Student: The target is the plasmid stabilization system protein from Methanosaeta sp. PtaU1.Bin112.

Target sequence: MTPYRPALSKKLKAKMEKIYRKDRQLYDALMKKISEILNDPHHYKPLKHDLKGFYRVHIEKSFVMIFSVEENSNIVKFIDLDHHDEIYRRK

Starting nanobody: QVQLVESGGGSVQAGGSLRLSCAASGKTLRDYLVGWFRQAPGKEREGVAALGAAIRYAYYADSVKGRFTVSLDNAKNTVYLQMNSLKPEDTALYYCAAKRLGFDDFDKPEDYDYWGQGTQVTVSA

Co-folded model of the target and the binder:
């Protein structure tokens, strides 16, 4: 297994710190998904067009996490977490 | 509020093995990024290995890859550094350290919140 190094954006770090304090179940789900991504980031289908190199994954039924893969340095950068309720309320 | 105690250091001949332990009290290490650092006389402290058990991630410096292995015994709340095929250049004071959250900069000592006292490893030619 080729290890990818994880990196978290400052925005995601801040969100995860709040989640750790307020929703341990979501935090554990995030950690599990991060582990799955690091094991095989190419299992996931990248976004297209202006977002090439970015990926999205669902976490539980309410959240979507965005990440990118930097192949030259073997880094997976975890960028942000979106709550689906914000998106669905706009509709 | 996490206390870390290293043990398992000692003297060994080149080619030998040692296992270092980092036992924690207060909080479970499964929730932390645990790093191993070392400092040889006259050199800066350098990152050796790190374990993010919750994300099943392990990092190793190039100089120790294939020789060192980091693991967690969750029941004992203890992280191990298994050091095989030891070389004289592995001689150093070894520290464990822990931080919550943040997987980047795993080899930067200034980012870690809790530190052990260190355990000496000496490898004879």
């Amino acid at each position: 297994m080729t290890p990818y190094r994880p990196a978290l954006s400052k925005k995601l770090k801040a969100k995860m710190e709040k989640i750790y304090r307020k929703d341990r179940q979501l935090y554990d789900a995030l950690m599990k998904k991060i582990s799955e991504i690091l094991n095989d980031p190419h299992h996931y289908k990248p976004l297209k067009h202006d977002l090439k190199g970015f990926y999205r994954v669902h976490i539980e039924k309410s959240f979507v996490m965005i990440f990118s893969v930097e192949e030259n340095s073997n880094i997976v950068k975890f960028i942000d977490l979106d709550h689906h309720d914000e998106i669905y309320r706009r509709k | 509020q996490v206390q870390l105690v290293e043990s398992g250091g000692g003297s060994v001949q080149a080619g030998g093995s040692l296992r270092l332990s980092c036992a924690a009290s207060g909080k479970t290490l499964r929730d932390y990024l645990v790093g191993w650092f070392r400092q040889a006389p006259g050199k800066e402290r350098e990152g050796v290995a790190a374990l993010g058990a919750a994300i099943r991630y392990a990092y190793y410096a190039d100089s120790v890859k294939g020789r060192f292995t980091v693991s967690l015994d969750n029941a004992k709340n203890t992280v191990y550094l298994q050091m095989n095929s030891l070389k004289p250049e592995d001689t150093a004071l070894y520290y464990c350290a822990a931080k919550r959250l943040g997987f980047d900069d795993f080899d930067k000592p200034e980012d870690y919140d809790y530190w052990g006292q260190g355990t000496q490893v000496t490898v004879s030619a």

Tutor: All structures and binding effects here are computational predictions, not experimental observations.

Student: What does F103L do? In the nanobody's CDR3 loop, F103 rests against target P6, L8 and M31.

Tutor: It is predicted to diminish binding, so the starting sequence remains our working design. The variant has no reliable pose, but leucine may be too small to fill this hydrophobic patch.

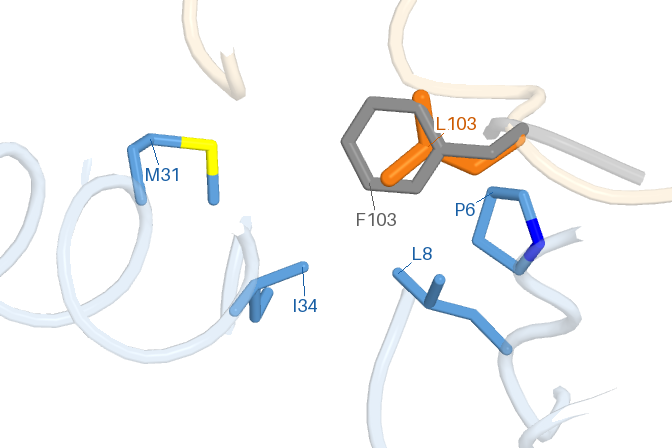
F103L is shown with target P6, L8, M31 and I34, with the old side chain gray, the new one orange and target residues blue. Throughout, dashed lines are the polar contacts of just the one model drawn; the text counts only contacts that most of the models share.

Student: What about R30T, D31N and A54I? In CDR1, R30 sits near the target's similarly charged R24, with which D31 forms a salt bridge. In CDR2, A54 touches target M31.

Tutor: The predicted effect is strongly negative, and placement is uncertain. Losing the salt bridge or crowding M31 could contribute, but the changes cannot be separated.

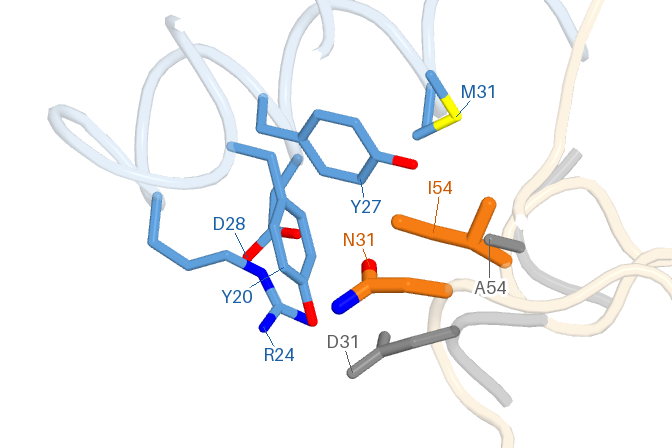
D31N and A54I are overlaid on the earlier pose, near target Y20, R24 and M31.

Student: And I55W, Y57L and D104L? I55 contacts target P6, M31 and I34, with a backbone hydrogen bond to S35. Y57 meets target R5 and P6, while D104 touches target A7 and pairs with K13.

Tutor: Together they are predicted to diminish binding. No dependable pose emerges, though tryptophan might be too bulky for isoleucine's place.

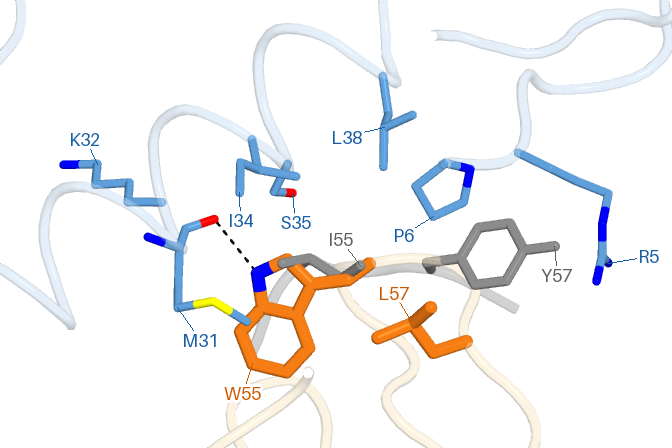
I55W and Y57L appear with target R5, P6, M31, I34 and S35.

Student: Suppose we combine R30S, A54G and D111G. R30 neighbors target R24, A54 touches target M31, and D111 in CDR3 has no stable contact.

Tutor: Predicted binding is about unchanged, so the working design stands. S30 and G111 make no lasting contacts, and G54 only grazes M31. Any relief of charge repulsion may be small or offset.

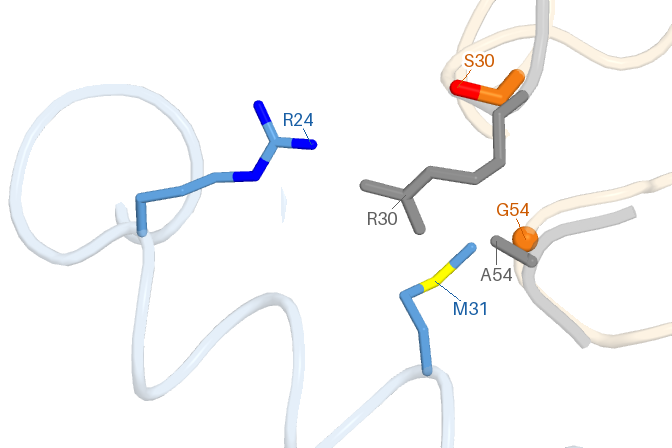
A54G and R30S appear with target R24 and M31.

Student: How about R30K, near target R24, with R100G and L101Q in CDR3? R100 lies against target Y20, and L101 against target M16, E17 and Y27.

Tutor: That variant is predicted to diminish binding sharply and cannot be placed reliably. Removing one side chain and making its neighbor polar plausibly sacrifices packing on this helical surface.

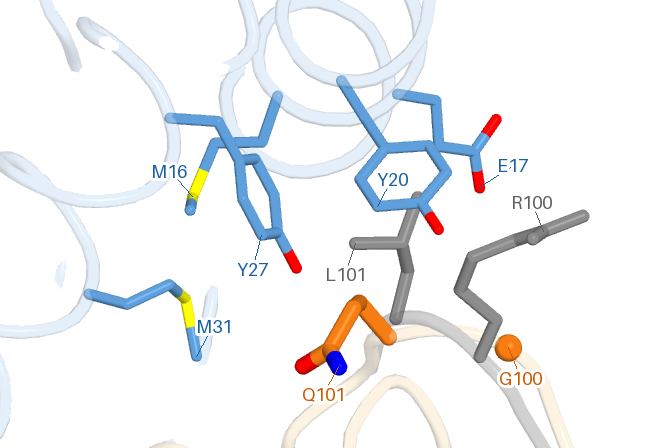
L101Q and R100G appear with target M16, E17, Y20 and Y27.

Student: What of Y57F, R100F and D104E? Y57 covers target R5 and P6, R100 meets target Y20, and D104 contacts target A7 and K13.

Tutor: The predicted effect is positive, and this becomes the working design. F57 keeps both contacts, F100 reaches target E17, Y20 and Y27, and E104 retains A7 without the K13 salt bridge. Binder L101 gains target L8 and K13 but loses E17. The broader packing of F100 may help, though no change is tested alone.

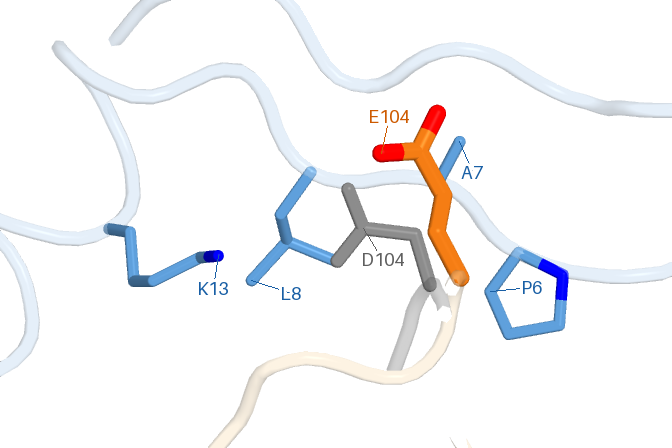
D104E appears with target A7, L8 and K13.

Student: What happens with D31Q, L101M and G102W? D31 now packs against and hydrogen-bonds to target Y20, pairs with R24 and sits near negatively charged D28. L101 contacts target L8 and K13, and G102 brushes K13.

Tutor: The predicted effect is strongly negative, with no trustworthy pose. Glutamine cannot form the salt bridge, and replacing glycine with tryptophan could distort the loop.

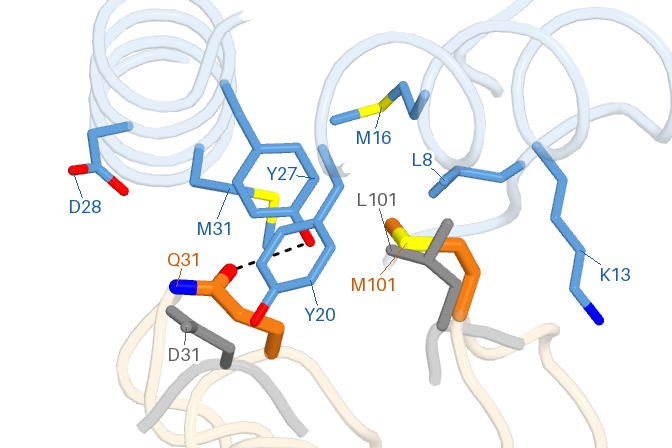
L101M and D31Q appear with target L8, K13, Y20 and D28.

Student: And F100Y alone? F100 sits against target E17, Y20 and Y27.

Tutor: It is predicted to diminish binding greatly, leaving the pose unresolved. Tyrosine adds only a hydroxyl, so perhaps that group lacks room or becomes buried without a hydrogen-bond partner.

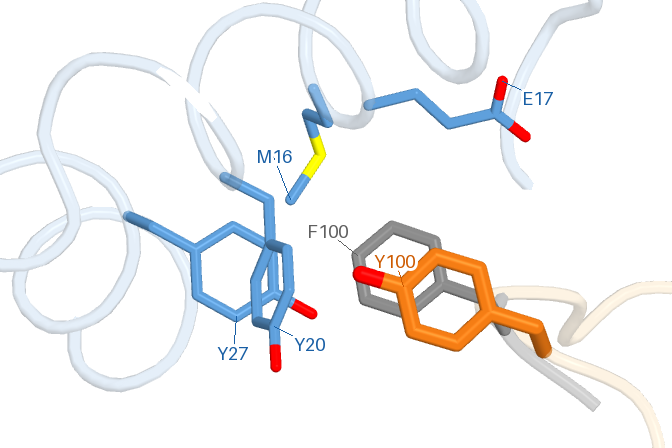
F100Y appears with target M16, E17, Y20 and Y27.

Student: What about R30Y? R30 is still near the target's positive R24.

Tutor: This is predicted to boost binding and joins the working design. Y30 has no persistent target contact. Removing repulsion might help, but the variant containing serine here was neutral, so the contacts don't fully explain the gain.

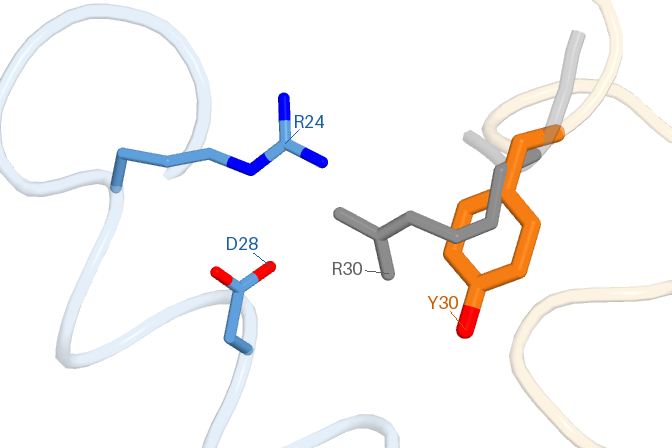
R30Y appears with target R24 and D28.

Student: How does G52Y fare? This CDR2 glycine has no stable contact with the target.

Tutor: Its predicted effect is positive, so we carry it forward. Y52 rests on target M31, and binder F103 gains target A7 and M31, although binder K99 now approaches the similarly charged target K13. The ring probably fills unused space beside the methionine.

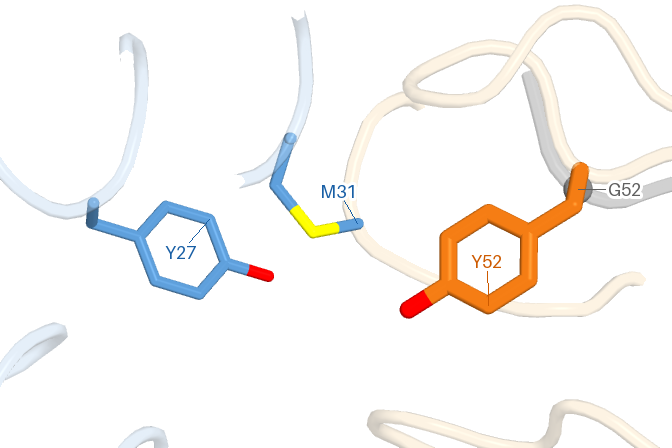
G52Y appears with target Y27 and M31.

Student: Consider I55V, Y59F and L101F. I55 touches target P6, M31, I34, S35 and L38, and Y59 meets target R5. L101 spans target L8, K13, M16, E17, Y27 and M31.

Tutor: The predicted effect is strongly negative. V55 keeps the backbone hydrogen bond but loses packing against P6, S35 and L38. F59 and F101 retain their partners, while binder F57, F100 and F103 lose target R5, Y27 and A7, respectively. Valine may be too short, and the larger F101 may displace its neighbors.

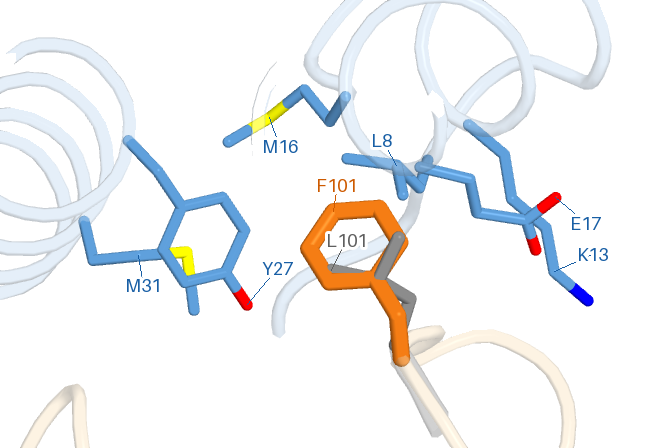
L101F appears with target L8, K13, M16, Y27 and M31.

Student: What about A54G, K99Q and F106P? A54 touches target M31, K99 lies near target K13, and F106 covers target R5 and P6.

Tutor: They are predicted to diminish binding. G54 skims M31, Q99 has no lasting contact, and P106 keeps only R5, which also gains a salt bridge from binder D105. Lost aromatic packing or proline's backbone constraint may outweigh the more favorable charges.

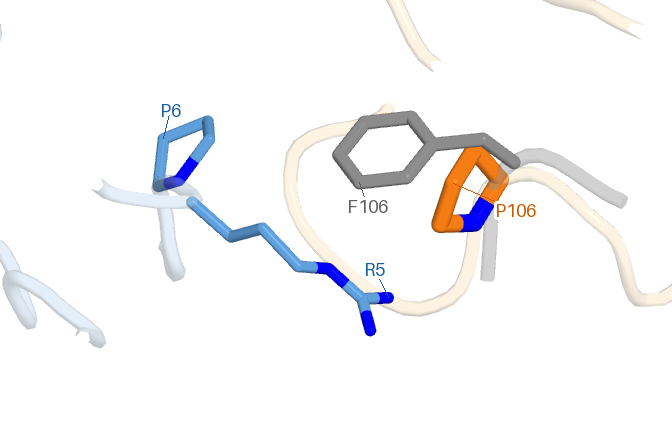
F106P appears with target R5 and P6.

Student: And F57V, F103W and F106L? F57 and F106 both contact target R5 and P6, while F103 nestles among target P6, A7, L8, M31, I34 and F78.

Tutor: Here the predicted effect is negative. V57 keeps only P6, and L106 just brushes R5. W103 trades A7 for target M16, and binder I55 loses packing on target S35. The smaller side chains probably cover the R5 and P6 strand less well than rings do.

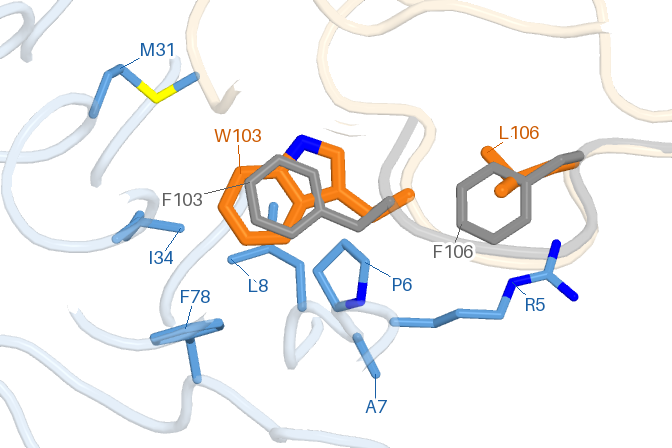
F103W and F106L appear with target R5, P6, L8, M31 and F78.

Student: What does A54G do by itself, given alanine's contact with target M31?

Tutor: The predicted effect is neutral, and alanine stays. G54 hardly reaches M31, and binder F103 loses its M31 contact, suggesting that neither contact is essential.

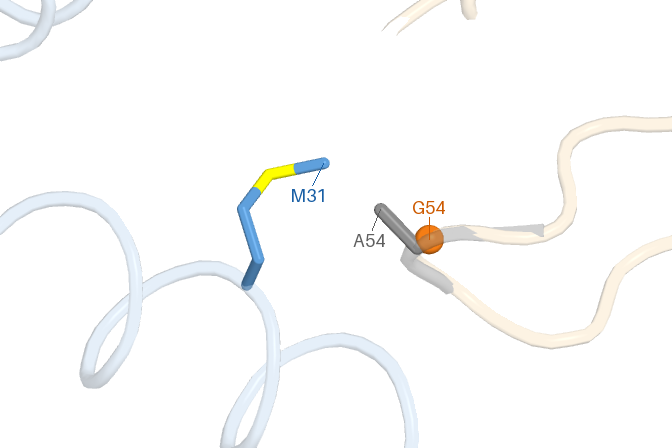
A54G appears with target M31.

Student: How about T28P in CDR1? T28 only grazes target Y20.

Tutor: Predicted binding holds about level, so threonine stays. Proline grazes Y20 too, as might suit a tolerant position at the interface's edge.

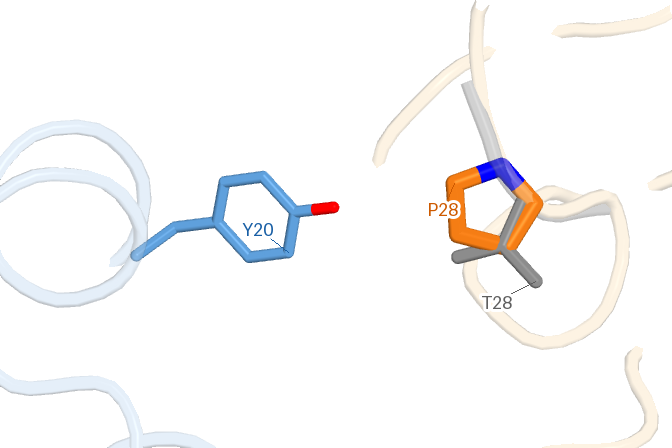
T28P appears with target Y20.

Student: And D105G? In the working design, this CDR3 aspartate has no regular target partner.

Tutor: Essentially no difference is predicted, and the change is not kept. Glycine has no partner either, so the side chain probably contributes little.

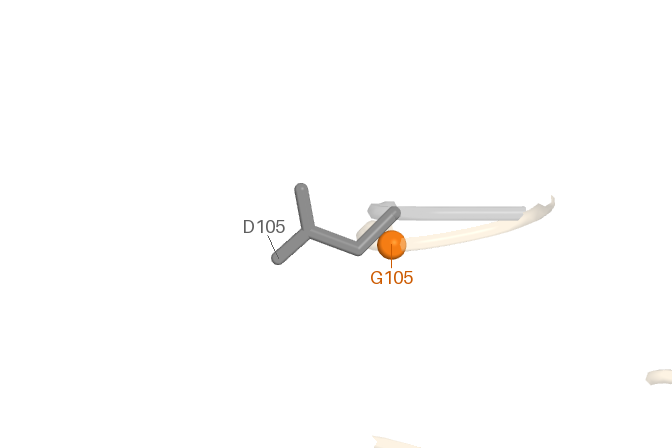
D105G is shown with no target residue near enough to draw.

Student: What about L101K? L101 lies among target L8, K13, M16, E17, Y27 and M31.

Tutor: Lysine is predicted to diminish binding severely. There is no reliable pose, but burying a positive charge in a largely hydrophobic site beside K13 is likely costly.

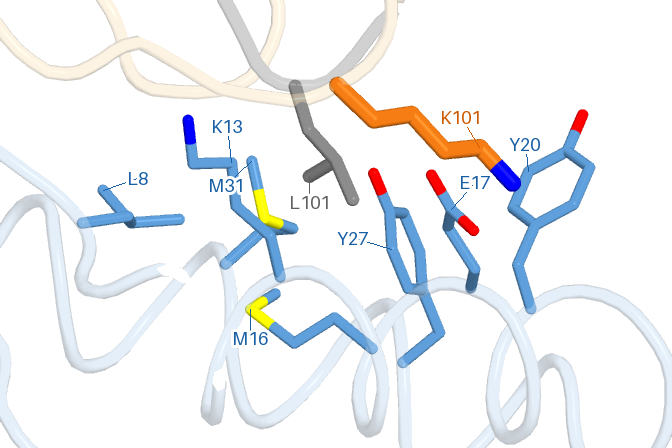
L101K appears with target L8, K13, M16, Y27 and M31.

Student: What does D31E do? D31 packs against target Y20, hydrogen-bonds to it and forms a salt bridge with target R24.

Tutor: The predicted effect is neutral, so aspartate remains. E31 keeps the packing and salt bridge, loses the hydrogen bond and approaches the target's negative D28. Charge may matter more here than exact length.

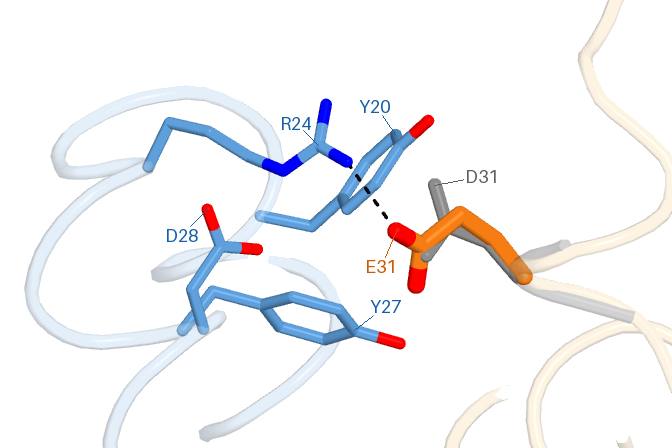
D31E appears with target Y20, R24 and D28.

Student: And F103W alone? F103 contacts target P6, A7, L8, M31, I34 and F78.

Tutor: Its predicted effect is negative. W103 keeps those partners, but binder I55 loses packing on target S35, and binder L101 loses target Y27. The bigger ring may nudge its neighbors away.

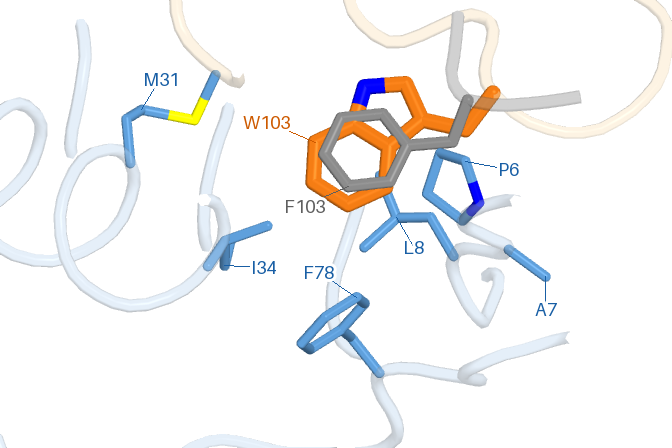
F103W appears with target P6, L8, M31, I34 and F78.

Student: Which design comes out best overall?

Tutor: The working design carrying R30Y, G52Y, Y57F, R100F and D104E. Together these changes are predicted to boost binding greatly over the start, with moderate confidence in the modelled interface.

Final sequence: QVQLVESGGGSVQAGGSLRLSCAASGKTLYDYLVGWFRQAPGKEREGVAALYAAIRFAYYADSVKGRFTVSLDNAKNTVYLQMNSLKPEDTALYYCAAKFLGFEDFDKPEDYDYWGQGTQVTVSA

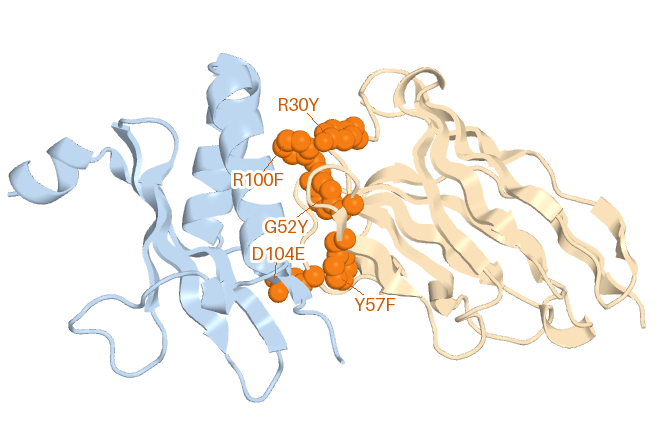
The final complex shows the target in pale blue and the binder in pale orange, with changed side chains as orange spheres.

Student: So what does this target want from a binder?

Tutor: The predictions favor closely fitted hydrophobic side chains across its helices and neighboring strand. In CDR3, that means F100 against target Y20 and Y27, L101 between target L8, M16 and Y27, and F103 among target P6, L8, I34 and F78. In CDR2, Y52 and I55 cover target M31, with I55 also hydrogen-bonding through the backbone to target S35.

They also favor aromatic rings at binder 57 and 106 over target R5 and P6, and an acid at binder 31 facing target R24, although that evidence, like that for I55, comes largely from combined changes. Tyrosine is preferred to arginine at binder 30, while binder 28, 54 and 105 allow some variation. The changes to avoid are tyrosine at 100, a positive charge at 101, and either shrinking F103 to leucine or enlarging it to tryptophan.